# Nanobody substitutions against a head decoration protein

The target is the head decoration protein from Hyphomicrobiales.

Target sequence: MALNETNTYRPEALLSGTMPVYSEPDTYAVGAVVAANTVVGRVTASKKLVKSVKTASDGSQKPVGIAVADVDASAGDAVGPTYKAGCFNPDGLVIDASFTGDDLRLAFEGTPIFIRKTLNLTTV

Starting nanobody, numbered sequentially: QLQLVESGGGLVQAGGSMRLSCAASGTTSFHYEGWHRQAPGKQRELVAKIIFGRISYDDSVKGRFTISRDNTKNTVYLQMNSLKVEDTAVYYCAAVDVRLSGSLYWGQGTQVTVSS

Here is the predicted structure of the unmutated complex.
């Protein structure tokens, strides 16, 4: 039992632990080439994943997940593991430049994906 | 703006060799560089690619074709040896920079014709 490193009581004890990640396979549309940790959206018509771009109009402008590994759909549809839940530091994600400020965090509201910047030790 | 320009195509006898070039302008690094081909009445198919630093080939060209990159010229090559009539197609280069779009960007294509 971890007694002394949590501030048990207490609202702090209720917030202990890291939210677990969940991933499952999903299909990436032919022509997509995405790196690990890329924020991805779903094309409504085909129901397949591509890199999410906020200015898109095909449905993929709404982020739905994060690629777990590099995905190569250059020659045809490809299946790749995709995070569907977890808490992620945006500094470690590949995010299209169309998402600025709080855009990505707000885009994931209502989903089990949370975007939270963590303190970098080199910045104090 | 990214532009890809293929060159080096033409007519060649079966058993011969040819080298295709794909010069890129507008950026100096890619995460995907590849050659695809489309024969008349067929779908465009992958021939060879360099993706995240790894090279792979379609089974139909293994041992005969070699993809390579010259970083100083920002150019990707396809060396085609032991050409067969079945290799006749329009050859397209394609590239991706994952920091921009995650989708393939295509050149205009160059015709390769292998005569028997």
């Amino acid at each position: 039992m971890a007694l002394n490193e949590t501030n048990t009581y207490r609202p702090e004890a209720l917030l202990s632990g890291t939210m677990p990640v969940y991933s499952e396979p999903d299909t990436y549309a032919v022509g997509a080439v995405v790196a690990a940790n890329t924020v991805v959206g779903r094309v409504t018509a085909s129901k397949k994943l591509v890199k999410s771009v906020k200015t898109a109009s095909d449905g993929s402008q709404k982020p739905v997940g994060i690629a777990v590994a590099d995905v190569d759909a250059s020659a045809g549809d490809a299946v790749g593991p995709t995070y569907k839940a977890g808490c992620f530091n945006p500094d470690g994600l590949v995010i299209d430049a169309s998402f600025t400020g709080d855009d990505l965090r707000l885009a994931f509201e209502g989903t089990p994906i949370f975007i939270r910047k963590t303190l970098n030790l080199t910045t104090v | 703006q990214l532009q890809l320009v293929e060159s080096g195509g033409g007519l060649v006898q079966a058993g011969g060799s040819m080298r295709l070039s794909c010069a890129a302008s507008g950026t100096t690094s890619f995460h995907y560089e590849g050659w695809h081909r489309q024969a008349p009445g067929k779908q465009r198919e992958l021939v060879a690619k360099i993706i995240f630093g790894r090279i792979s080939y379609d089974d139909s060209v293994k041992g005969r074709f070699t993809i390579s990159r010259d970083n100083t010229k920002n150019t990707v090559y396809l060396q085609m040896n032991s050409l067969k009539v079945e290799d006749t197609a329009v050859y397209y280069c394609a590239a991706v920079d994952v920091r921009l779009s995650g989708s393939l960007y295509w050149g205009q294509g160059t015709q390769v014709t292998v005569s028997s």

All structures and outcomes are computed, not measured, with each effect inferred from how a structure prediction model scores the interface.

## Trial 1: F to H at position 52, V to W at position 96

The binder's F52 (CDR2) rests against target V33, A35 and D70, and its V96 (CDR3) against target V33. The variant ranks lower than the start, which remains the working design. No reliable complex emerges; histidine may be too polar here, or tryptophan too bulky.

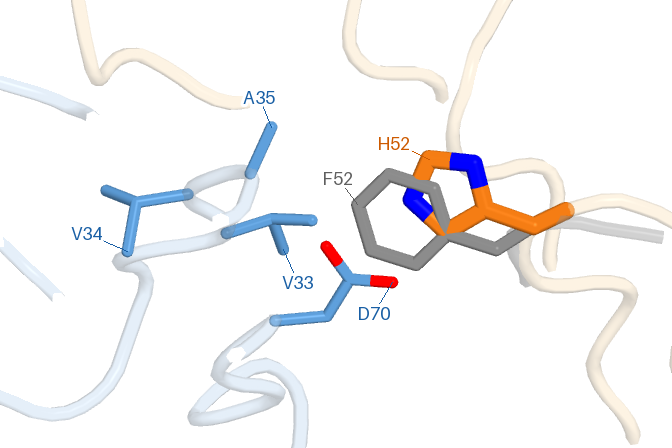
F to H at position 52 on the earlier pose, with the old side chain gray, the new orange, and target V33, V34, A35 and D70 blue. These views use one predicted model apiece and draw its polar contacts as dashes; the text goes by what most predictions agree on, which may be fewer bonds.

## Trial 2: V to A at position 96, R to D at position 99, L to M at position 100

In CDR3, V96 contacts target V33, while R99 grazes target K51 and the L100 backbone hydrogen-bonds to it. The predicted effect is positive, and all three substitutions are kept. M100 retains that bond, D99 grazes target K51 and D96, and A96 barely reaches target V33. That valine loses binder V98 but gains binder I51 and H31, the latter hydrogen-bonding to its backbone. Aspartate may suit the nearby lysine, though its contribution is not isolated.

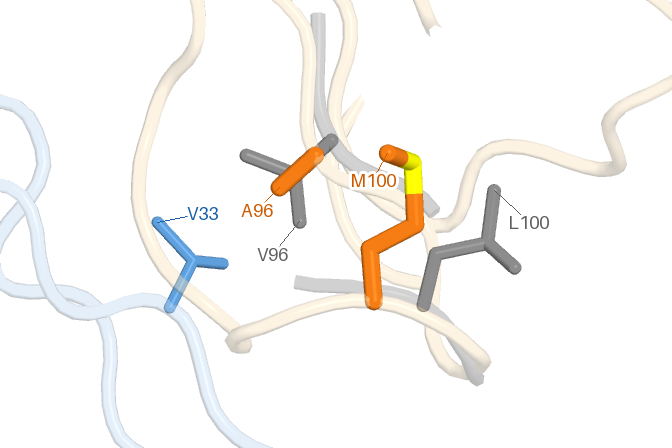
L to M at position 100 and V to A at position 96, with target V33.

## Trial 3: K to R at position 49, F to T at position 52, V to T at position 98

Binder K49 (CDR2) forms a salt bridge with target D72, F52 covers target V33 to A35 and D70, and the V98 backbone (CDR3) bonds to target K51. The variant is far inferior by the score. Its placement is uncertain, possibly because threonine offers too little nonpolar surface.

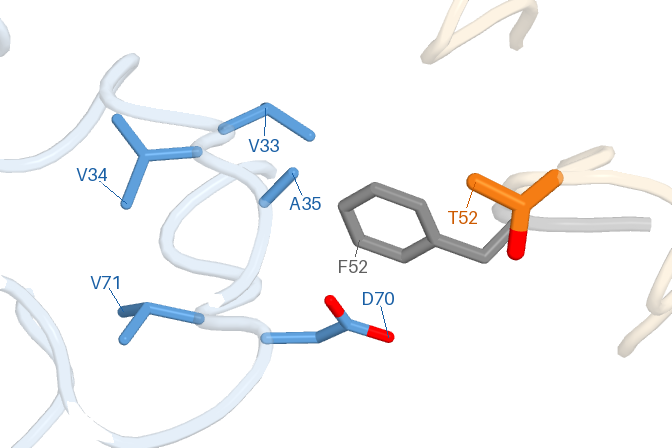
F to T at position 52, overlaid near target V33, V34, A35, D70 and V71.

## Trial 4: H to L at position 31, L to Q at position 104

Binder H31 (CDR1) hydrogen-bonds to target V33; L104 (CDR3) pairs backbones with target G31 and contacts target V33 and S74. A much weaker binder is expected. The model cannot dock it confidently, perhaps for want of histidine's bond or leucine's packing.

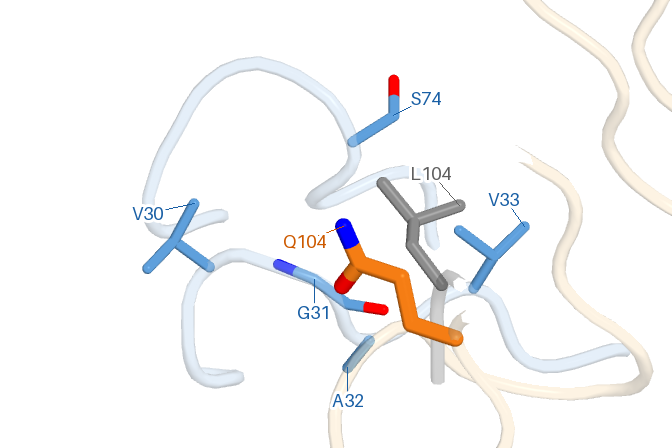
L to Q at position 104, overlaid near target V30, G31, A32, V33 and S74.

## Trial 5: I to A at position 51, A to V at position 96

Binder I51 (CDR2) lies against target V33 and D72, while A96 only brushes target V33. This pair ranks far higher and enters the working design. V96 again packs against target V33, and A51 just reaches target D72. Binder H31 shifts from target V33 to A35, and binder V98 loses its backbone bond. Restored valine packing, less crowding beside the target aspartate, or both may explain the gain.

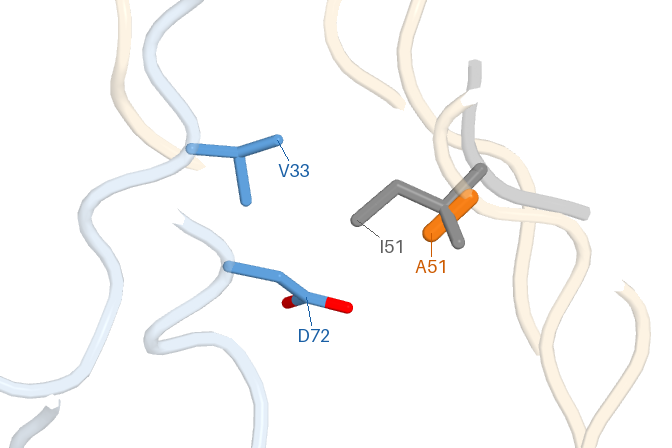
I to A at position 51, with target V33 and D72.

## Trial 6: H to D at position 31, M to L at position 100

Binder H31 contacts target A35, and the M100 backbone bonds to target K51. The predicted effect is strongly negative. L100 keeps the bond and D31 still grazes target A35, so the contacts hardly explain the drop.

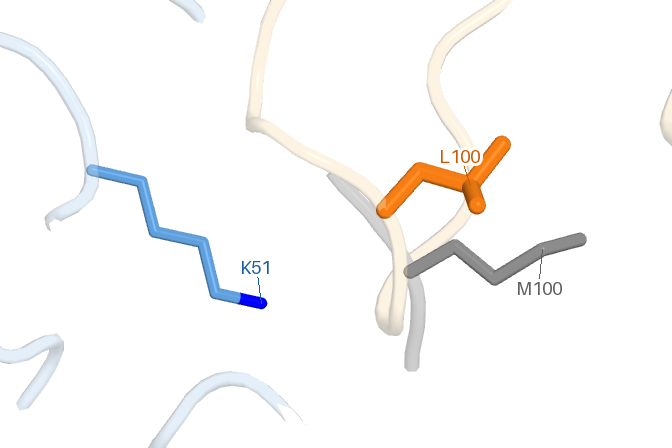
M to L at position 100, with target K51.

## Trial 7: F to H at position 52, L to H at position 104

Binder F52 covers target V33 to A35 and D70; L104 meets target G31 and S74. The variant ranks far lower. No dependable pose results, suggesting that histidine poorly replaces at least one of these hydrophobic residues.

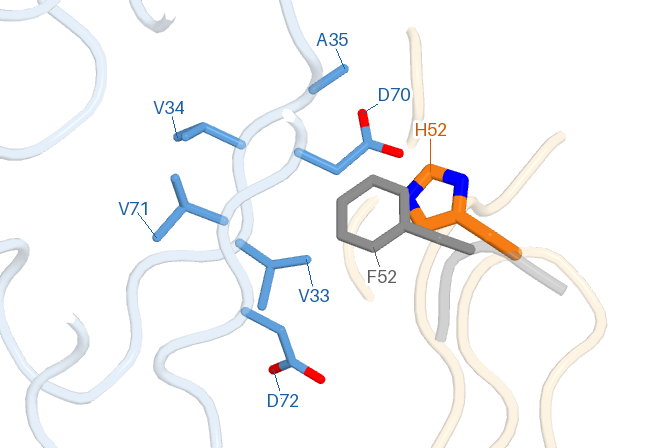
F to H at position 52, overlaid near target V33 to A35 and D70 to D72.

## Trial 8: M to H at position 100, L to M at position 104

Binder M100 and L104 make backbone hydrogen bonds to target K51 and G31, respectively. The result is inferior by the score. Both bonds disappear: H100 only skims target K51, and M104 target G31, V33 and S74. The new side chains may seat CDR3 less closely.

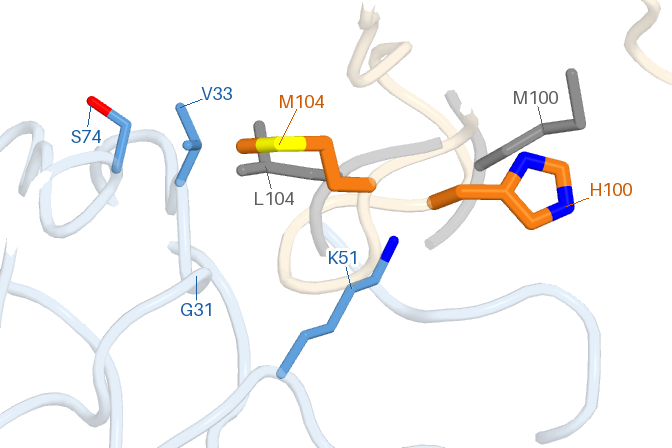
L to M at position 104 and M to H at position 100, with target G31, V33, K51 and S74.

## Trial 9: H to D at position 31, D to R at position 99

Binder H31 leans on target A35, and D99 grazes target K51. This variant is expected to be a stronger binder and becomes the working design. D31 has no consistent contact, while R99 brushes target K51, L93 and V94. Binder M100 loses its backbone bond, but V98 gains packing against target V33, V34 and A35, a plausible source of the improvement. Since D31 also appears in trial 6, that drop may reflect L100 or the pairing of acidic D31 and D99.

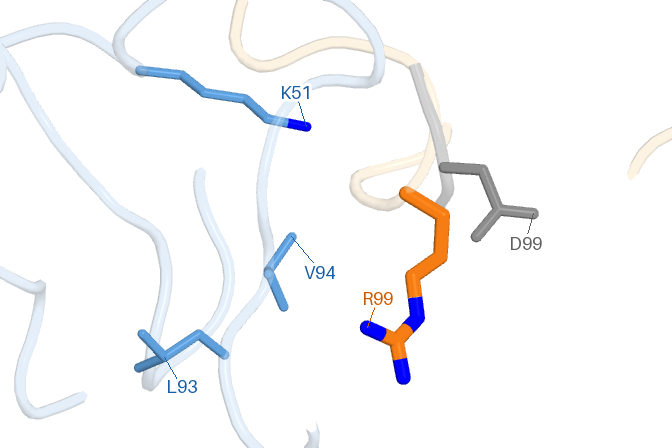
D to R at position 99, with target K51, L93 and V94.

## Trial 10: S to Y at position 29, V to L at position 96, G to N at position 102

Binder S29 (CDR1) has no stable contact; V96 touches target V33, with which G102 (CDR3) pairs backbones. By the score, the variant is far inferior. Y29 stays free and L96 retains its contact, but N102 lies against target K51 and V53 instead, and binder L104 loses target G31 and S74. Replacing glycine probably displaces the loop.

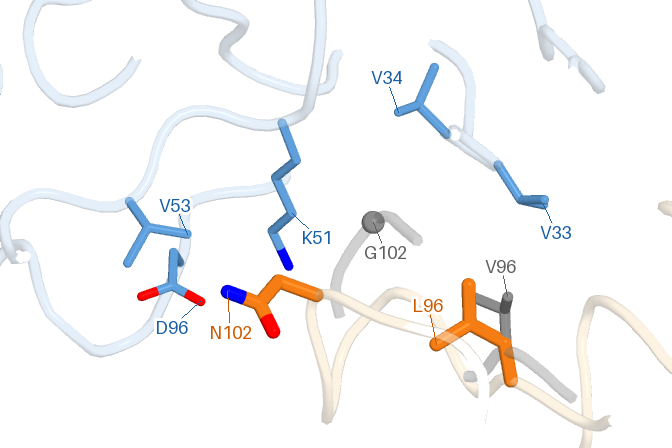
G to N at position 102 and V to L at position 96, with target V33, V34, K51, V53 and D96.

## Trial 11: K to F at position 49, V to T at position 96

Binder K49 bridges to target D72 and hydrogen-bonds to target S74; V96 meets target V33. Much weaker binding is predicted. The pose is unresolved, but phenylalanine cannot make lysine's polar bonds, and threonine may suit a nonpolar contact poorly.

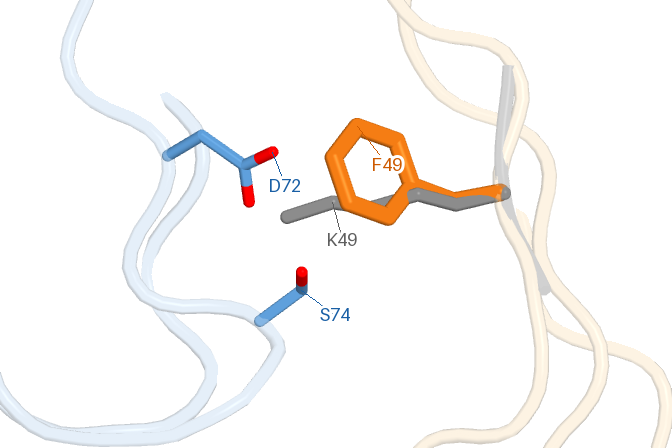
K to F at position 49, overlaid near target D72 and S74.

## Trial 12: F to L at position 52, R to K at position 99

Binder F52 spans target V33 to A35 and D70, whereas R99 only skims target K51, L93 and V94. The pair ranks far lower. With no trustworthy pose to inspect, the lost aromatic ring is the likelier cause, given its closer packing.

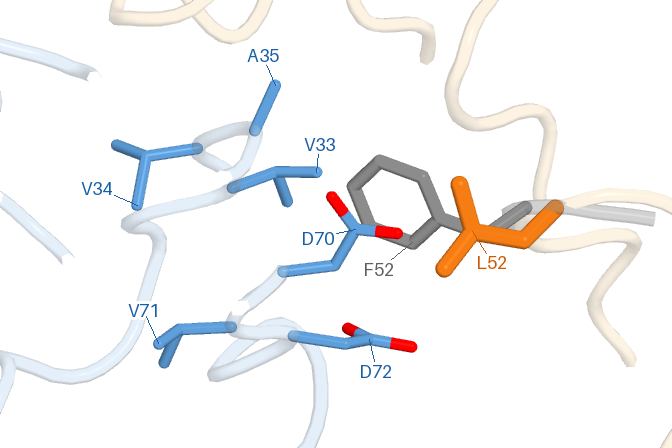
F to L at position 52, overlaid near target V33 to A35 and D70 to D72.

## Trial 13: Y to N at position 32, V to L at position 96, G to A at position 102

Binder Y32 (CDR1) contacts target V33 and D72 and hydrogen-bonds to target S74. Binder V96 and G102 also engage target V33. The predicted effect is sharply negative. The model finds no convincing arrangement, perhaps because three partners of that valine change together.

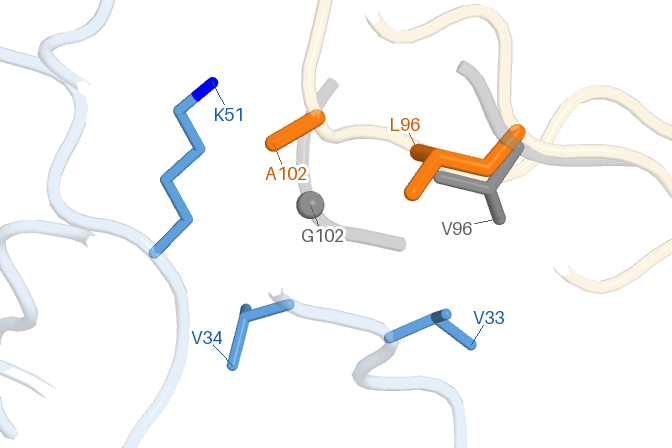
G to A at position 102 and V to L at position 96, overlaid near target V33, V34 and K51.

## Trial 14: Y to H at position 32, F to M at position 52

Both binder rings touch target V33, with Y32 also bonding to target S74. The variant is expected to be a far weaker binder. Its position is uncertain; the smaller replacements may leave this surface poorly covered.

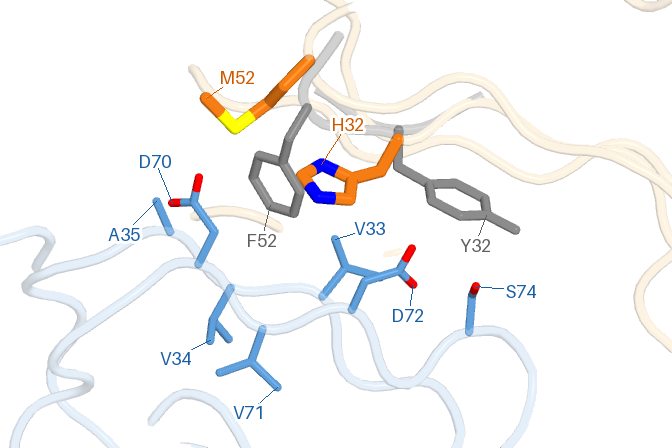
F to M at position 52 and Y to H at position 32, overlaid near target V33 to A35, D70 to D72 and S74.

## Trial 15: Y to D at position 32, A to V at position 51

Binder Y32 sits against target V33, D72 and S74, and A51 grazes target D72. This variant is greatly inferior by the score. It lacks a reliable pose; D32 may repel target D72, and valine may add crowding.

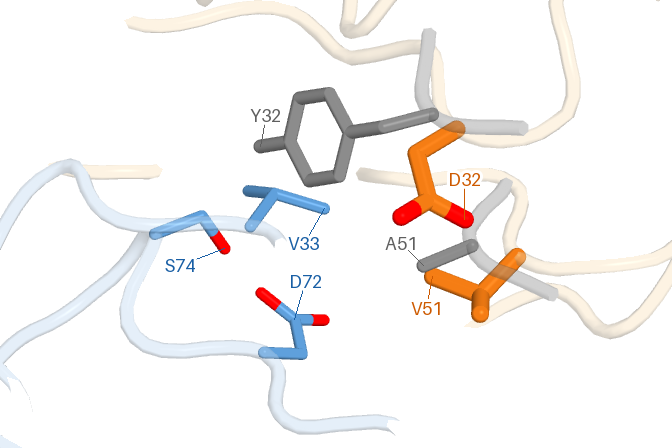
Y to D at position 32 and A to V at position 51, overlaid near target V33, D72 and S74.

## Trial 16: V to L at position 96, R to G at position 99, G to N at position 102

Binder V96 and G102 hold target V33, while R99 brushes target K51, L93 and V94. The combination ranks much lower. No clear complex emerges, and the substitutions shared with trial 10 again suggest a displaced CDR3.

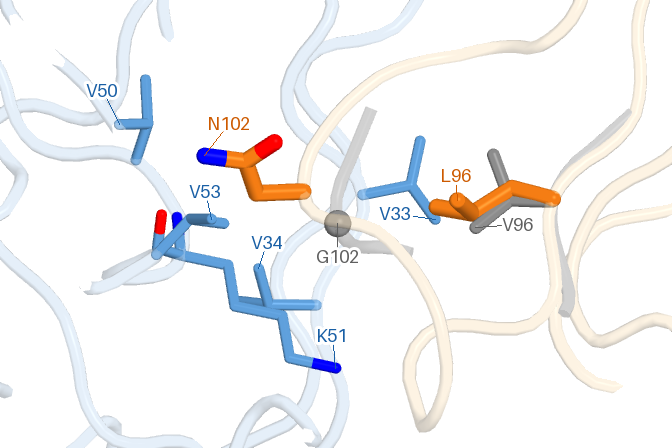
G to N at position 102 and V to L at position 96, overlaid near target V33, V34, V50, K51 and V53.

## Trial 17: K to R at position 49, M to E at position 100, G to W at position 102

Binder K49 bonds to target D72 and S74, M100 grazes target K51 and D96, and G102 pairs with target V33. A large negative effect is predicted. Docking is inconclusive; tryptophan may block the backbone pairing, and arginine may preserve lysine's charge without its fit.

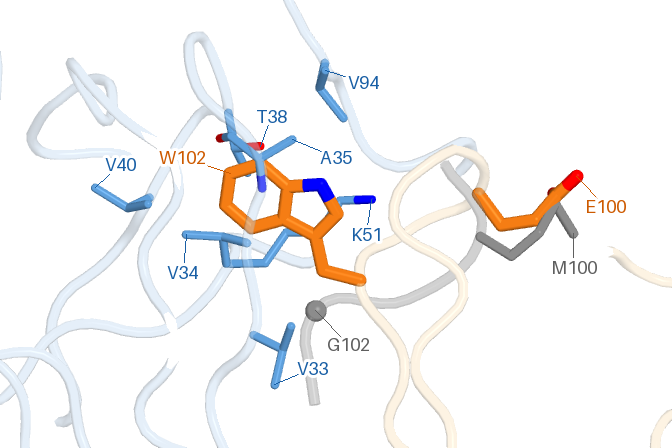
G to W at position 102 and M to E at position 100, overlaid near target V33 to A35, T38, V40, K51 and V94.

## The final design and what the predictions favor

The trial 9 design ranks highest, far above the start, and its predicted interface is confident. It carries H to D at position 31, I to A at position 51 and L to M at position 100.

Final sequence: QLQLVESGGGLVQAGGSMRLSCAASGTTSFDYEGWHRQAPGKQRELVAKIAFGRISYDDSVKGRFTISRDNTKNTVYLQMNSLKVEDTAVYYCAAVDVRMSGSLYWGQGTQVTVSS

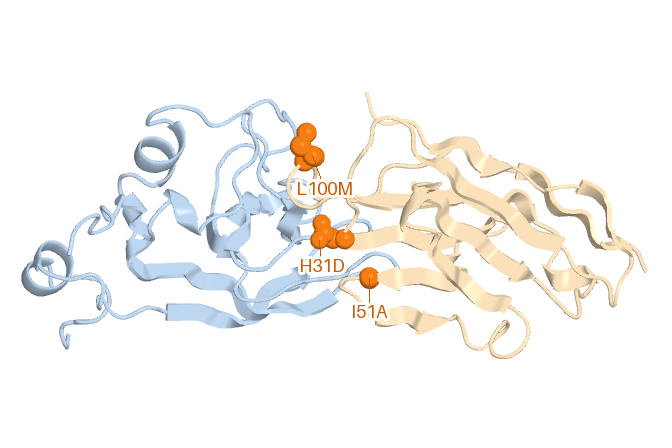
The final complex, with the target pale blue, the binder pale orange and side chains that differ from the start as orange spheres.

The predictions favor nonpolar cover over target V33 to A35, supplied by the binder's aromatic Y32 and F52 and compact V96 and V98. Target D72 and S74 take polar partners: binder K49 bonds to both, and Y32 to the serine. The backbones of binder V98, G102 and L104 bond to target K51, V33 and G31, respectively, while framework L46 rests on target A75.

The preferred binder also keeps glycine at 102, leucine at 104 and, more tentatively, alanine at 51 and methionine at 100. The predictions disfavor replacing Y32, F52 or K49, enlarging V96, or adding a side chain at 102. Because every trial combines substitutions, each single-position preference remains an inference.